Mutating a nanobody against a bacterial YCII-related domain-containing protein

Target sequence: MFVISITYTKSASEIDALLTAHKQFLNEQYADGVFLMSGRKVPRSGGIIIADATDRAEVEAIIETDPFYIGGVAEYEITEFVPSMTAEALSVFRHISDRN

Starting nanobody: QWQLVESGGGLVQAGGSLRLSCTASGFTSSTFLNGWYRQTAGNEREWVAFILTDGDTAYADSVKGRFTISRDNAKNTVYLQMNSLKPEDTAVYYCATVSSRGPNRISWGQGTPVTVSS

Co-folded model of the target and the binder:
């Protein structure tokens, strides 16, 4: 699974101009089951996306369709992790060890 | 074969107008956005205008109030009406389609040059 950290590099006005398009990008990836959760950083400096994607190359290809990326208003950091532990509500994403 | 063809570029004096067109052979069901970019000499491409499948639009601050993006779904054509042109609008203009799925998530046209003389 992946954590995508978005950091704004342009003014609030420039970000707001792309916000509706960015939300549509998020909705497309939610509908495909790739994005699981996203939200605004606190304090507001960007956003976080949690993605269930095949590999880093797929995440990079998806990010290239984000209006914030296309518009050049943000920078992206991608961190891959293995969800070896989860709350019960998220157990469908837990990676089960086959070691006995 | 999927293709985007831009037209309508050329030379125009400052204060003038041009209308760019981008015609596609077809759109996929996963297309969610059509857009215009531009590239000036020695710089990276910058976005100009977007139109969503529901008709909502967005504009870069540098063109807001002067440029209008629109779409004719029957003709598979996206337009960029450029009014009150300035020398700083001089660039190669590209149209793009953005899709949520598929092997080619972004498709670009060949570009149409626009020159605005002072």
């Amino acid at each position: 699974m992946f954590v995508i950290s978005i950091t704004y590099t342009k003014s609030a006005s420039e970000i707001d101009a792309l916000l509706t398009a960015h939300k549509q990008f998020l909705n497309e990836q939610y509908a495909d089951g790739v994005f699981l959760m996203s939200g605004r950083k606190v304090p507001r400096s960007g956003g976080i996306i949690i993605a269930d994607a095949t590999d880093r190359a797929e995440v990079e290809a998806i990010i290239e369709t984000d209006p914030f990326y296309i518009g050049g208003v943000a920078e992206y950091e991608i961190t891959e992790f293995v969800p070896s532990m989860t709350a019960e509500a998220l157990s469908v994403f837990r990676h089960i060890s086959d070691r006995n | 074969q999927w293709q985007l063809v831009e037209s309508g570029g050329g030379l125009v004096q400052a204060g003038g107008s041009l209308r760019l067109s981008c015609t596609a052979s077809g759109f996929t069901s996963s297309t969610f956005l059509n857009g215009w970019y531009r590239q000036t000499a020695g710089n990276e491409r910058e976005w100009v205008a977007f139109i969503l499948t529901d008709g909502d639009t967005a504009y870069a601050d540098s063109v807001k109030g002067r440029f209008t993006i629109s779409r004719d779904n029957a003709k598979n054509t996206v337009y960029l009406q450029m009014n009150s042109l300035k020398p700083e609008d001089t660039a190669v203009y590209y149209c793009a389609t953005v899709s949520s799925r598929g092997p080619n998530r972004i498709s670009w046209g060949q570009g149409t040059p626009v020159t605005v003389s002072s």

The site is mostly helical. One target stretch, S13 to D32, offers nonpolar L18, A21 and F25 alongside polar Q24 and acidic E28 and D32. Another, E58 to G71, includes I62, T65, P67 and I70. The nanobody meets them with all three CDR loops and some framework residues. Numbering is sequential along each chain.

All structures and binding effects here are computed predictions, not measurements. Each mutant is made from, and compared with, the parent, meaning the best design so far.

1. Would F32Y/I106W disrupt binding to the target? Result: No, predicted binding improves, and this becomes the parent. In CDR1, Y32 still rests against target F25 and E28, leaves Q24, and reaches T65, hydrogen bonding to its backbone, presumably through the added hydroxyl. In CDR3, the larger W106 trades target E64 for nonpolar I70 while keeping T65. Either mutation could be responsible.

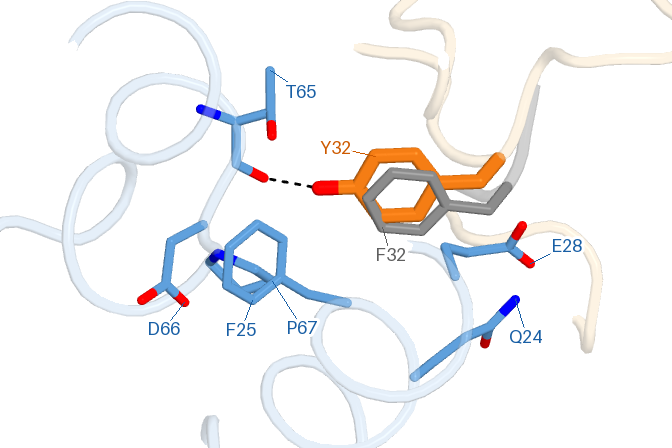
F32Y near target Q24, F25, E28 and T65, with the old side chain gray, the new one orange and target residues blue. Throughout, dashed lines are the polar contacts of just the one model drawn; the text counts only contacts that most of the models share.

2. D54N/W106T would impair recognition of the target. True? Result: True, modelled recognition suffers. CDR2 position 54 has little contact in either form. The small T106 only grazes target E64 and T65, where tryptophan lies against T65 and I70, so lost nonpolar packing is a likely cause.

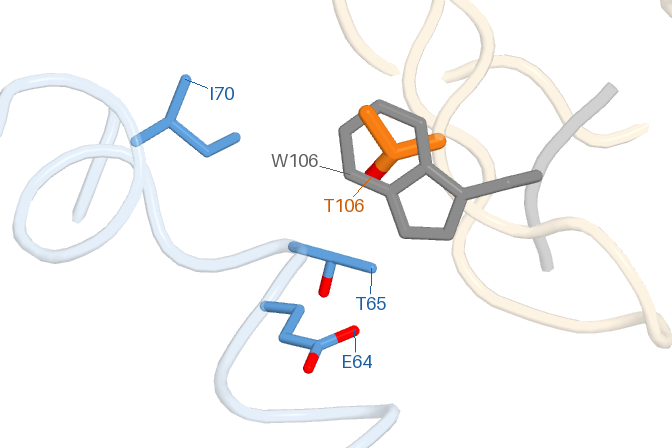
W106T beside target E64, T65 and I70.

3. Is R105L/W106Q a gain, a loss or neutral for binding? Result: A large predicted loss, with no reliable placement on the target. In the parent, CDR3 residue R105 forms a salt bridge with target E58 and lies along A61, I62 and T65. Leucine cannot supply that charge, and glutamine lacks the broad ring of W106.

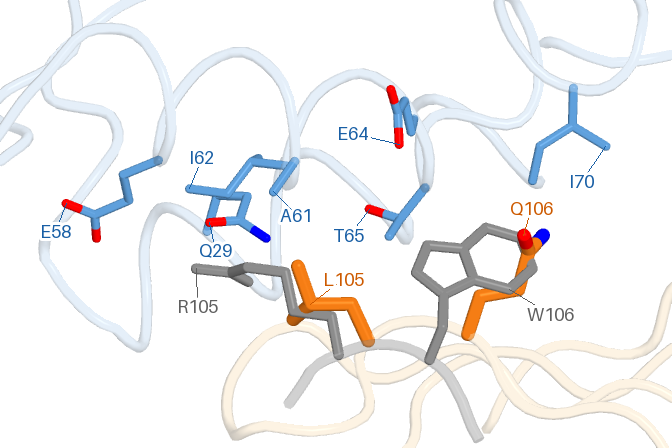
R105L/W106Q with target E58, I62, T65 and I70.

4. Does Y32H/L33I bind more tightly than the parent? Result: No, computed binding is far weaker, and the bound arrangement is uncertain. Histidine may be too short to reproduce tyrosine's bond to the target T65 backbone. Binder L33 only brushes target I70, but a differently branched side chain could also disturb CDR1.

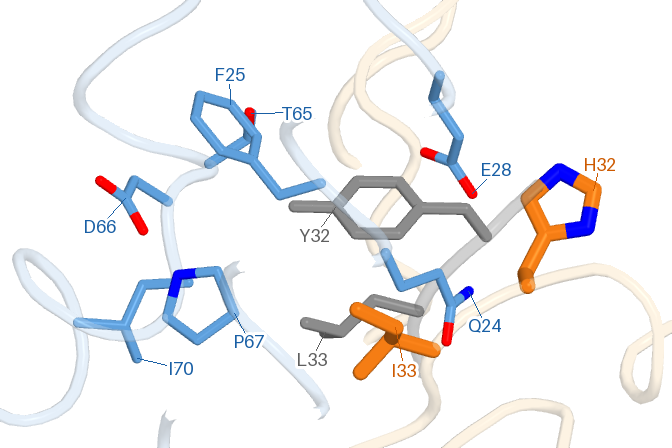
Y32H/L33I with target F25, E28, T65 and I70.

5. How does binding shift, if at all, with S29F/Y32F/T53S? Result: It hardly shifts in the prediction, so the parent stays. Binder F29 and S53 make no lasting contact. F32 loses the bond to target T65 but picks up Q24 and P67, suggesting that either aromatic ring can serve here.

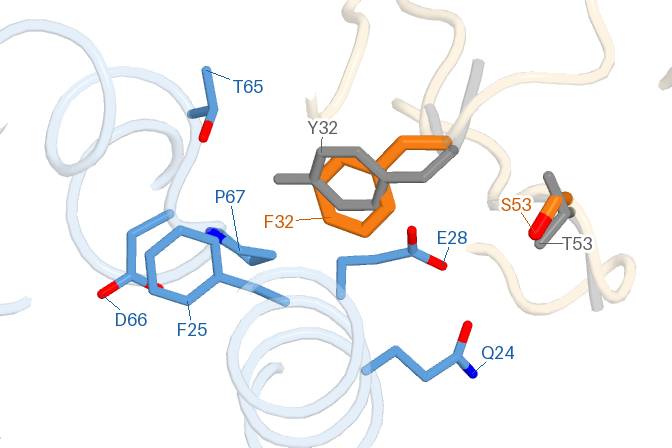
Y32F/T53S with target Q24, F25, E28, T65 and P67.

6. Would R101Y/W106K disrupt binding? Result: Yes, predicted binding is severely disrupted, and no convincing complex emerges. Tyrosine removes the charge that pairs CDR3 residue R101 with target D32, while lysine brings a charge to the position covering target T65 and I70. Their effects cannot be separated.

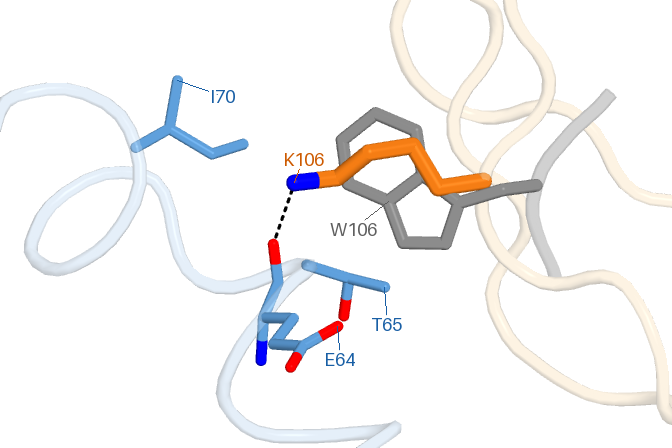
W106K near target E64, T65 and I70.

7. V98W/R105Y would impair recognition. True? Result: True, it is expected to be greatly impaired. In the parent, the compact CDR3 residue V98 sits against target T65, where tryptophan may not fit, and tyrosine cannot replace the salt bridge to target E58. Without a dependable structure for the mutant, both explanations are inferences.

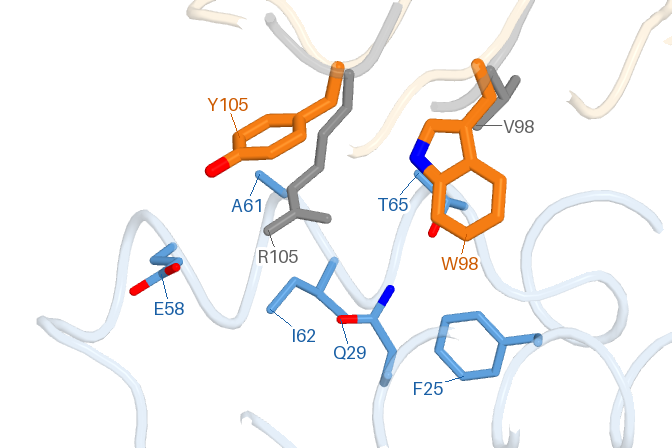
V98W/R105Y laid onto the parent's pose, with target F25, E58, I62 and T65.

8. Does T53S/D56H count as gain, loss or neutral? Result: A predicted gain, and both CDR2 mutations are carried forward. S53 hydrogen bonds to target Q24, which threonine only skims, and H56 settles against target T20, which aspartate scarcely reaches. T53S also appears in the neutral mutant 5, which hints at a role for histidine without isolating it.

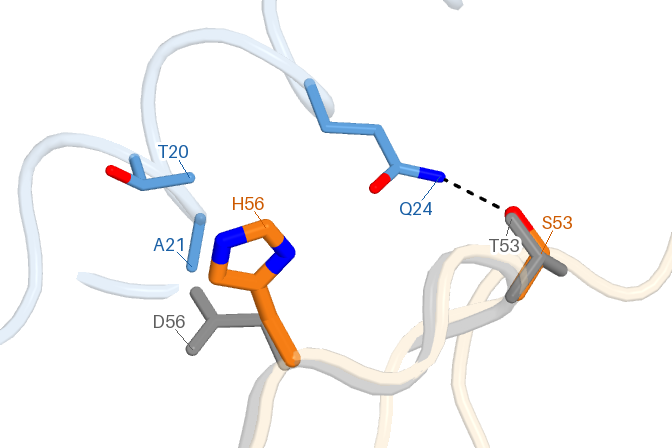
T53S/D56H with target T20, A21 and Q24.

9. Does D54H/V98Y hold the target more tightly than the parent does? Result: No, modelled binding is much weaker, with no trustworthy bound position. Binder D54 is peripheral, just brushing target Q24. Crowding seems the likelier problem, as a bulky ring replaces the valine next to target T65.

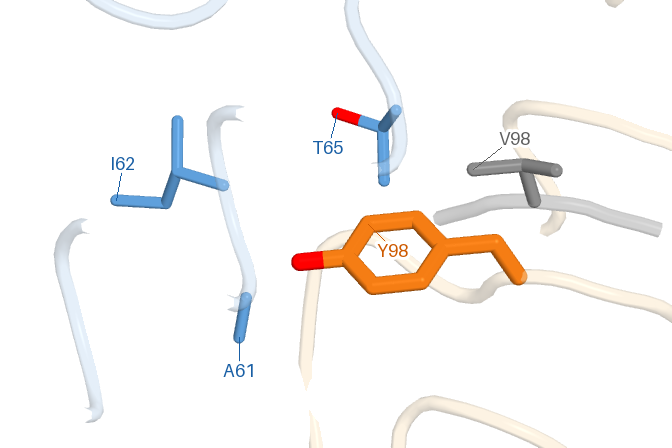
V98Y beside target A61, I62 and T65.

10. Which way, if any, does L52T/V98R move binding? Result: Sharply downward in the prediction, leaving the complex unresolved. Threonine shortens the CDR2 side chain that lies against target A21 and Q24, and arginine puts length and charge beside target T65. Both changes plausibly spoil close nonpolar contacts.

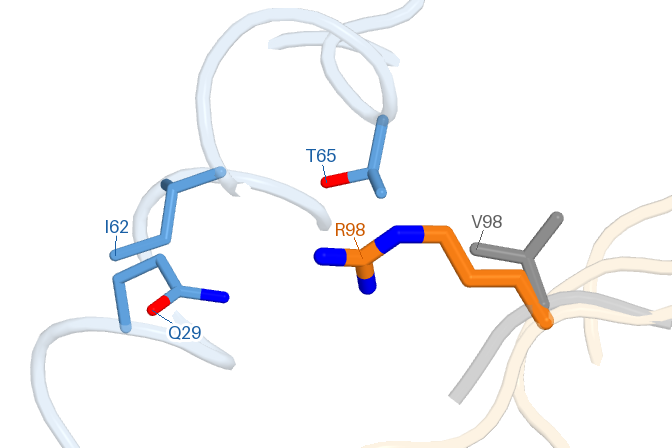
V98R laid onto the parent's pose, with target Q29, I62 and T65.

11. Would H56Y/W106K disrupt binding? Result: Yes, computed binding falls steeply, and the nanobody has no clear placement. The mutations replace the histidine on target T20 and the tryptophan on T65 and I70. This second setback with W106K suggests that the patch disfavors lysine, although another mutation accompanies it each time.

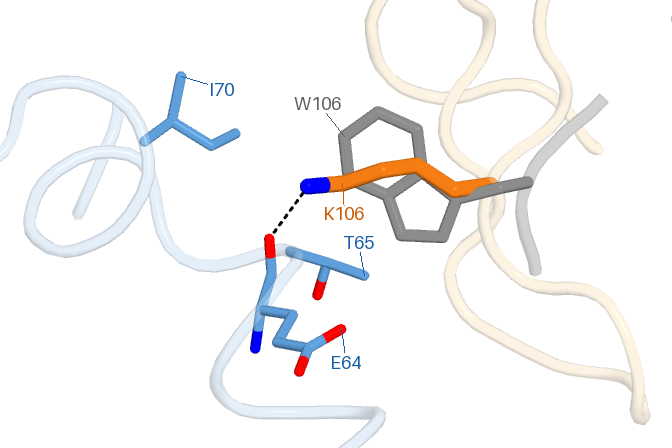
W106K with target E64, T65 and I70.

12. S100A/R105Y would impair recognition. True? Result: True, predicted recognition is far poorer. In CDR3, A100 still touches target E28 and keeps its backbone hydrogen bond to Q29, but loses serine's bond to E28. Y105 still covers target A61, I62 and T65, but loses the salt bridge to E58. Since the packing survives, one or both polar links probably matter.

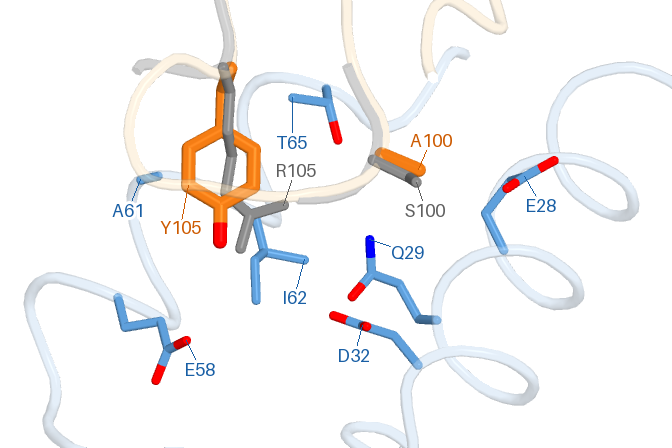
S100A/R105Y with target E28, Q29, E58 and T65.

13. Gain, loss or neutral: which describes Y32F/R101Q/R105S? Result: A large computed loss, with no credible bound structure. Both arginines go, and with them the charges that pair with target D32 and E58. Y32F is tolerated in mutant 5, so suspicion falls mainly on the CDR3 changes.

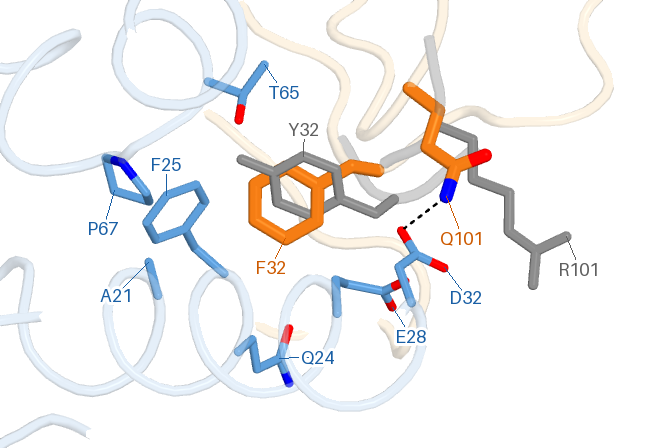
Y32F/R101Q with target F25, E28, D32 and T65.

14. Is Y32D/H56D/W106T a tighter binder than the parent? Result: No, it is predicted to be far weaker, and its position is undetermined. Three rings that lie against the target give way to small polar side chains. Aspartate at binder position 32 may also be repelled by target E28.

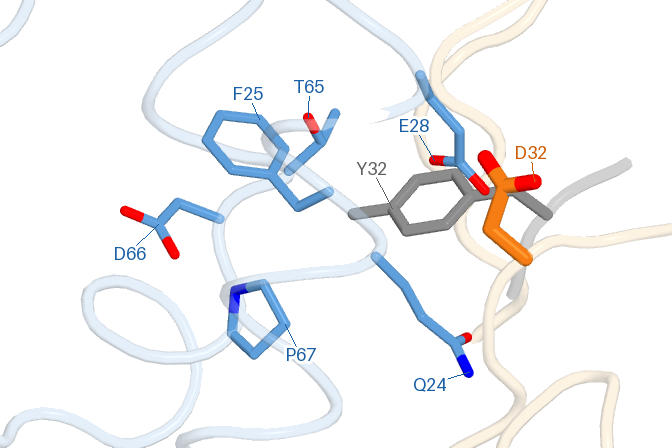
Y32D near target Q24, F25, E28 and T65.

15. How, if at all, does binding change with Y32D/V98T/R105W? Result: Modelled binding drops a long way, and no reliable complex forms. The mutant loses the ring against target F25, adds polarity beside T65 and gives up the charge facing E58. Any of these could contribute.

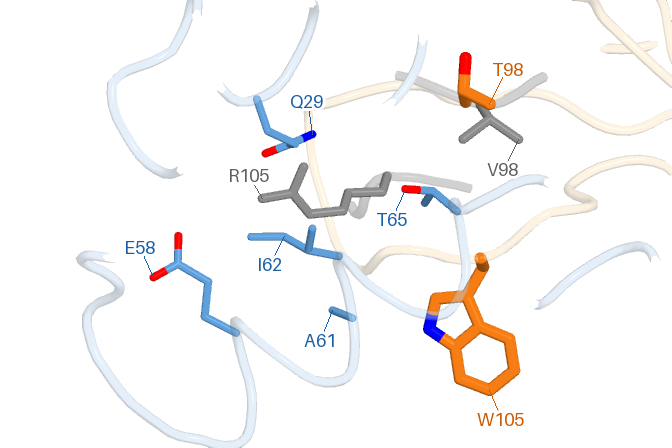
V98T/R105W laid onto the parent's pose, with target E58, A61, I62 and T65.

16. Would F50L/R101N/W106V disrupt binding? Result: No, it enhances predicted binding and becomes the parent. In CDR2, L50 keeps target A21 but releases L18, P67 and I70. N101 gives up the salt bridge to target D32, and V106 retains only T65. These losses do not explain the gain, but smaller side chains may let the surfaces settle differently. Binder L33 now meets target P67, binder Y37 meets I70, and binder D61 is no longer close to the like-charged target E14.

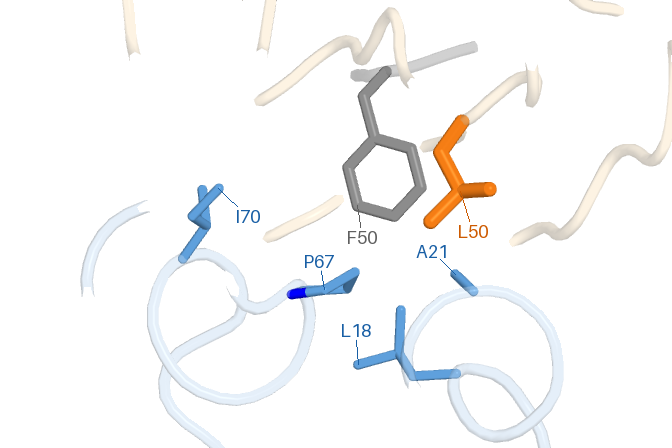
F50L with target L18, A21, P67 and I70.

17. L50F/H56D would impair recognition. True? Result: True, it is expected to be much worse. F50 regains target L18, P67 and I70, but D56 hardly reaches T20. In the framework, D61 loses its hydrogen bond to target S13, and W108 loses contact with target I70. Both mutations restore starting residues, and neither can be blamed alone.

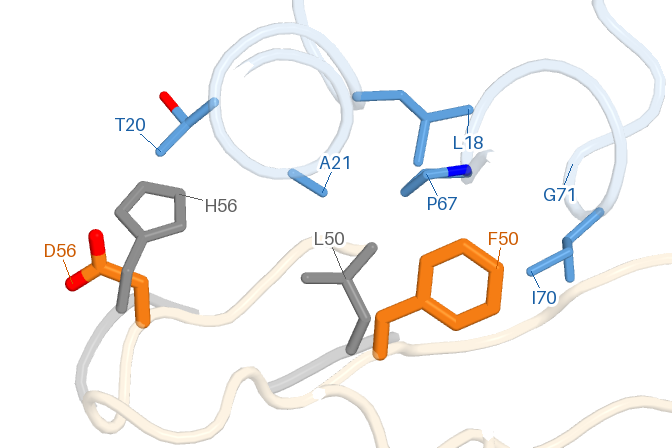
L50F/H56D with target L18, T20, P67 and I70.

The best design is mutant 16, which carries F32Y/F50L/T53S/D56H/R101N/I106V and is predicted to bind far better than the starting nanobody, with a confidently modelled interface.

Final sequence: QWQLVESGGGLVQAGGSLRLSCTASGFTSSTYLNGWYRQTAGNEREWVALILSDGHTAYADSVKGRFTISRDNAKNTVYLQMNSLKPEDTAVYYCATVSSNGPNRVSWGQGTPVTVSS

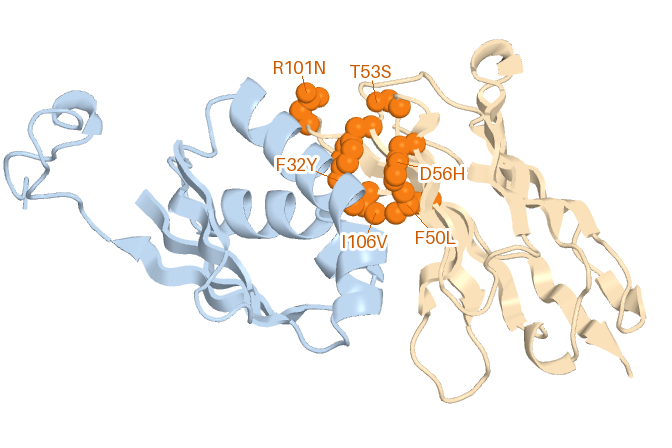
The final complex, with the target pale blue, the binder pale orange and side chains that differ from the start as orange spheres.

What does this target want from a binder? The predictions favor an aromatic ring, tyrosine or phenylalanine, at binder position 32 against target Q24, F25 and E28. In CDR3 they favor a compact valine at 98 and a hydrophobic residue at 106 around target T65, a serine at 100 to bond with target E28, and an arginine at 105 along target A61 and T65. That arginine pairs with target E58 in earlier parents, though the bridge is not evident in the final model. The salt bridge from binder position 101 appears dispensable.

In CDR2, the favored combination sets L50 and L52 against target A21 and H56 against target T20, with serine at 53. Framework residues complete the interface: Y37 and W108 on target I70, W47 on target A17 and L18, and D61 bonded to target S13.

The predictions disfavor mutants with bulk or charge at binder position 98, aspartate or histidine at 32, lysine, glutamine or threonine at 106, or a replacement for R105. Every mutant combines several changes, so these preferences are inferred from combinations and may depend on the neighboring residues.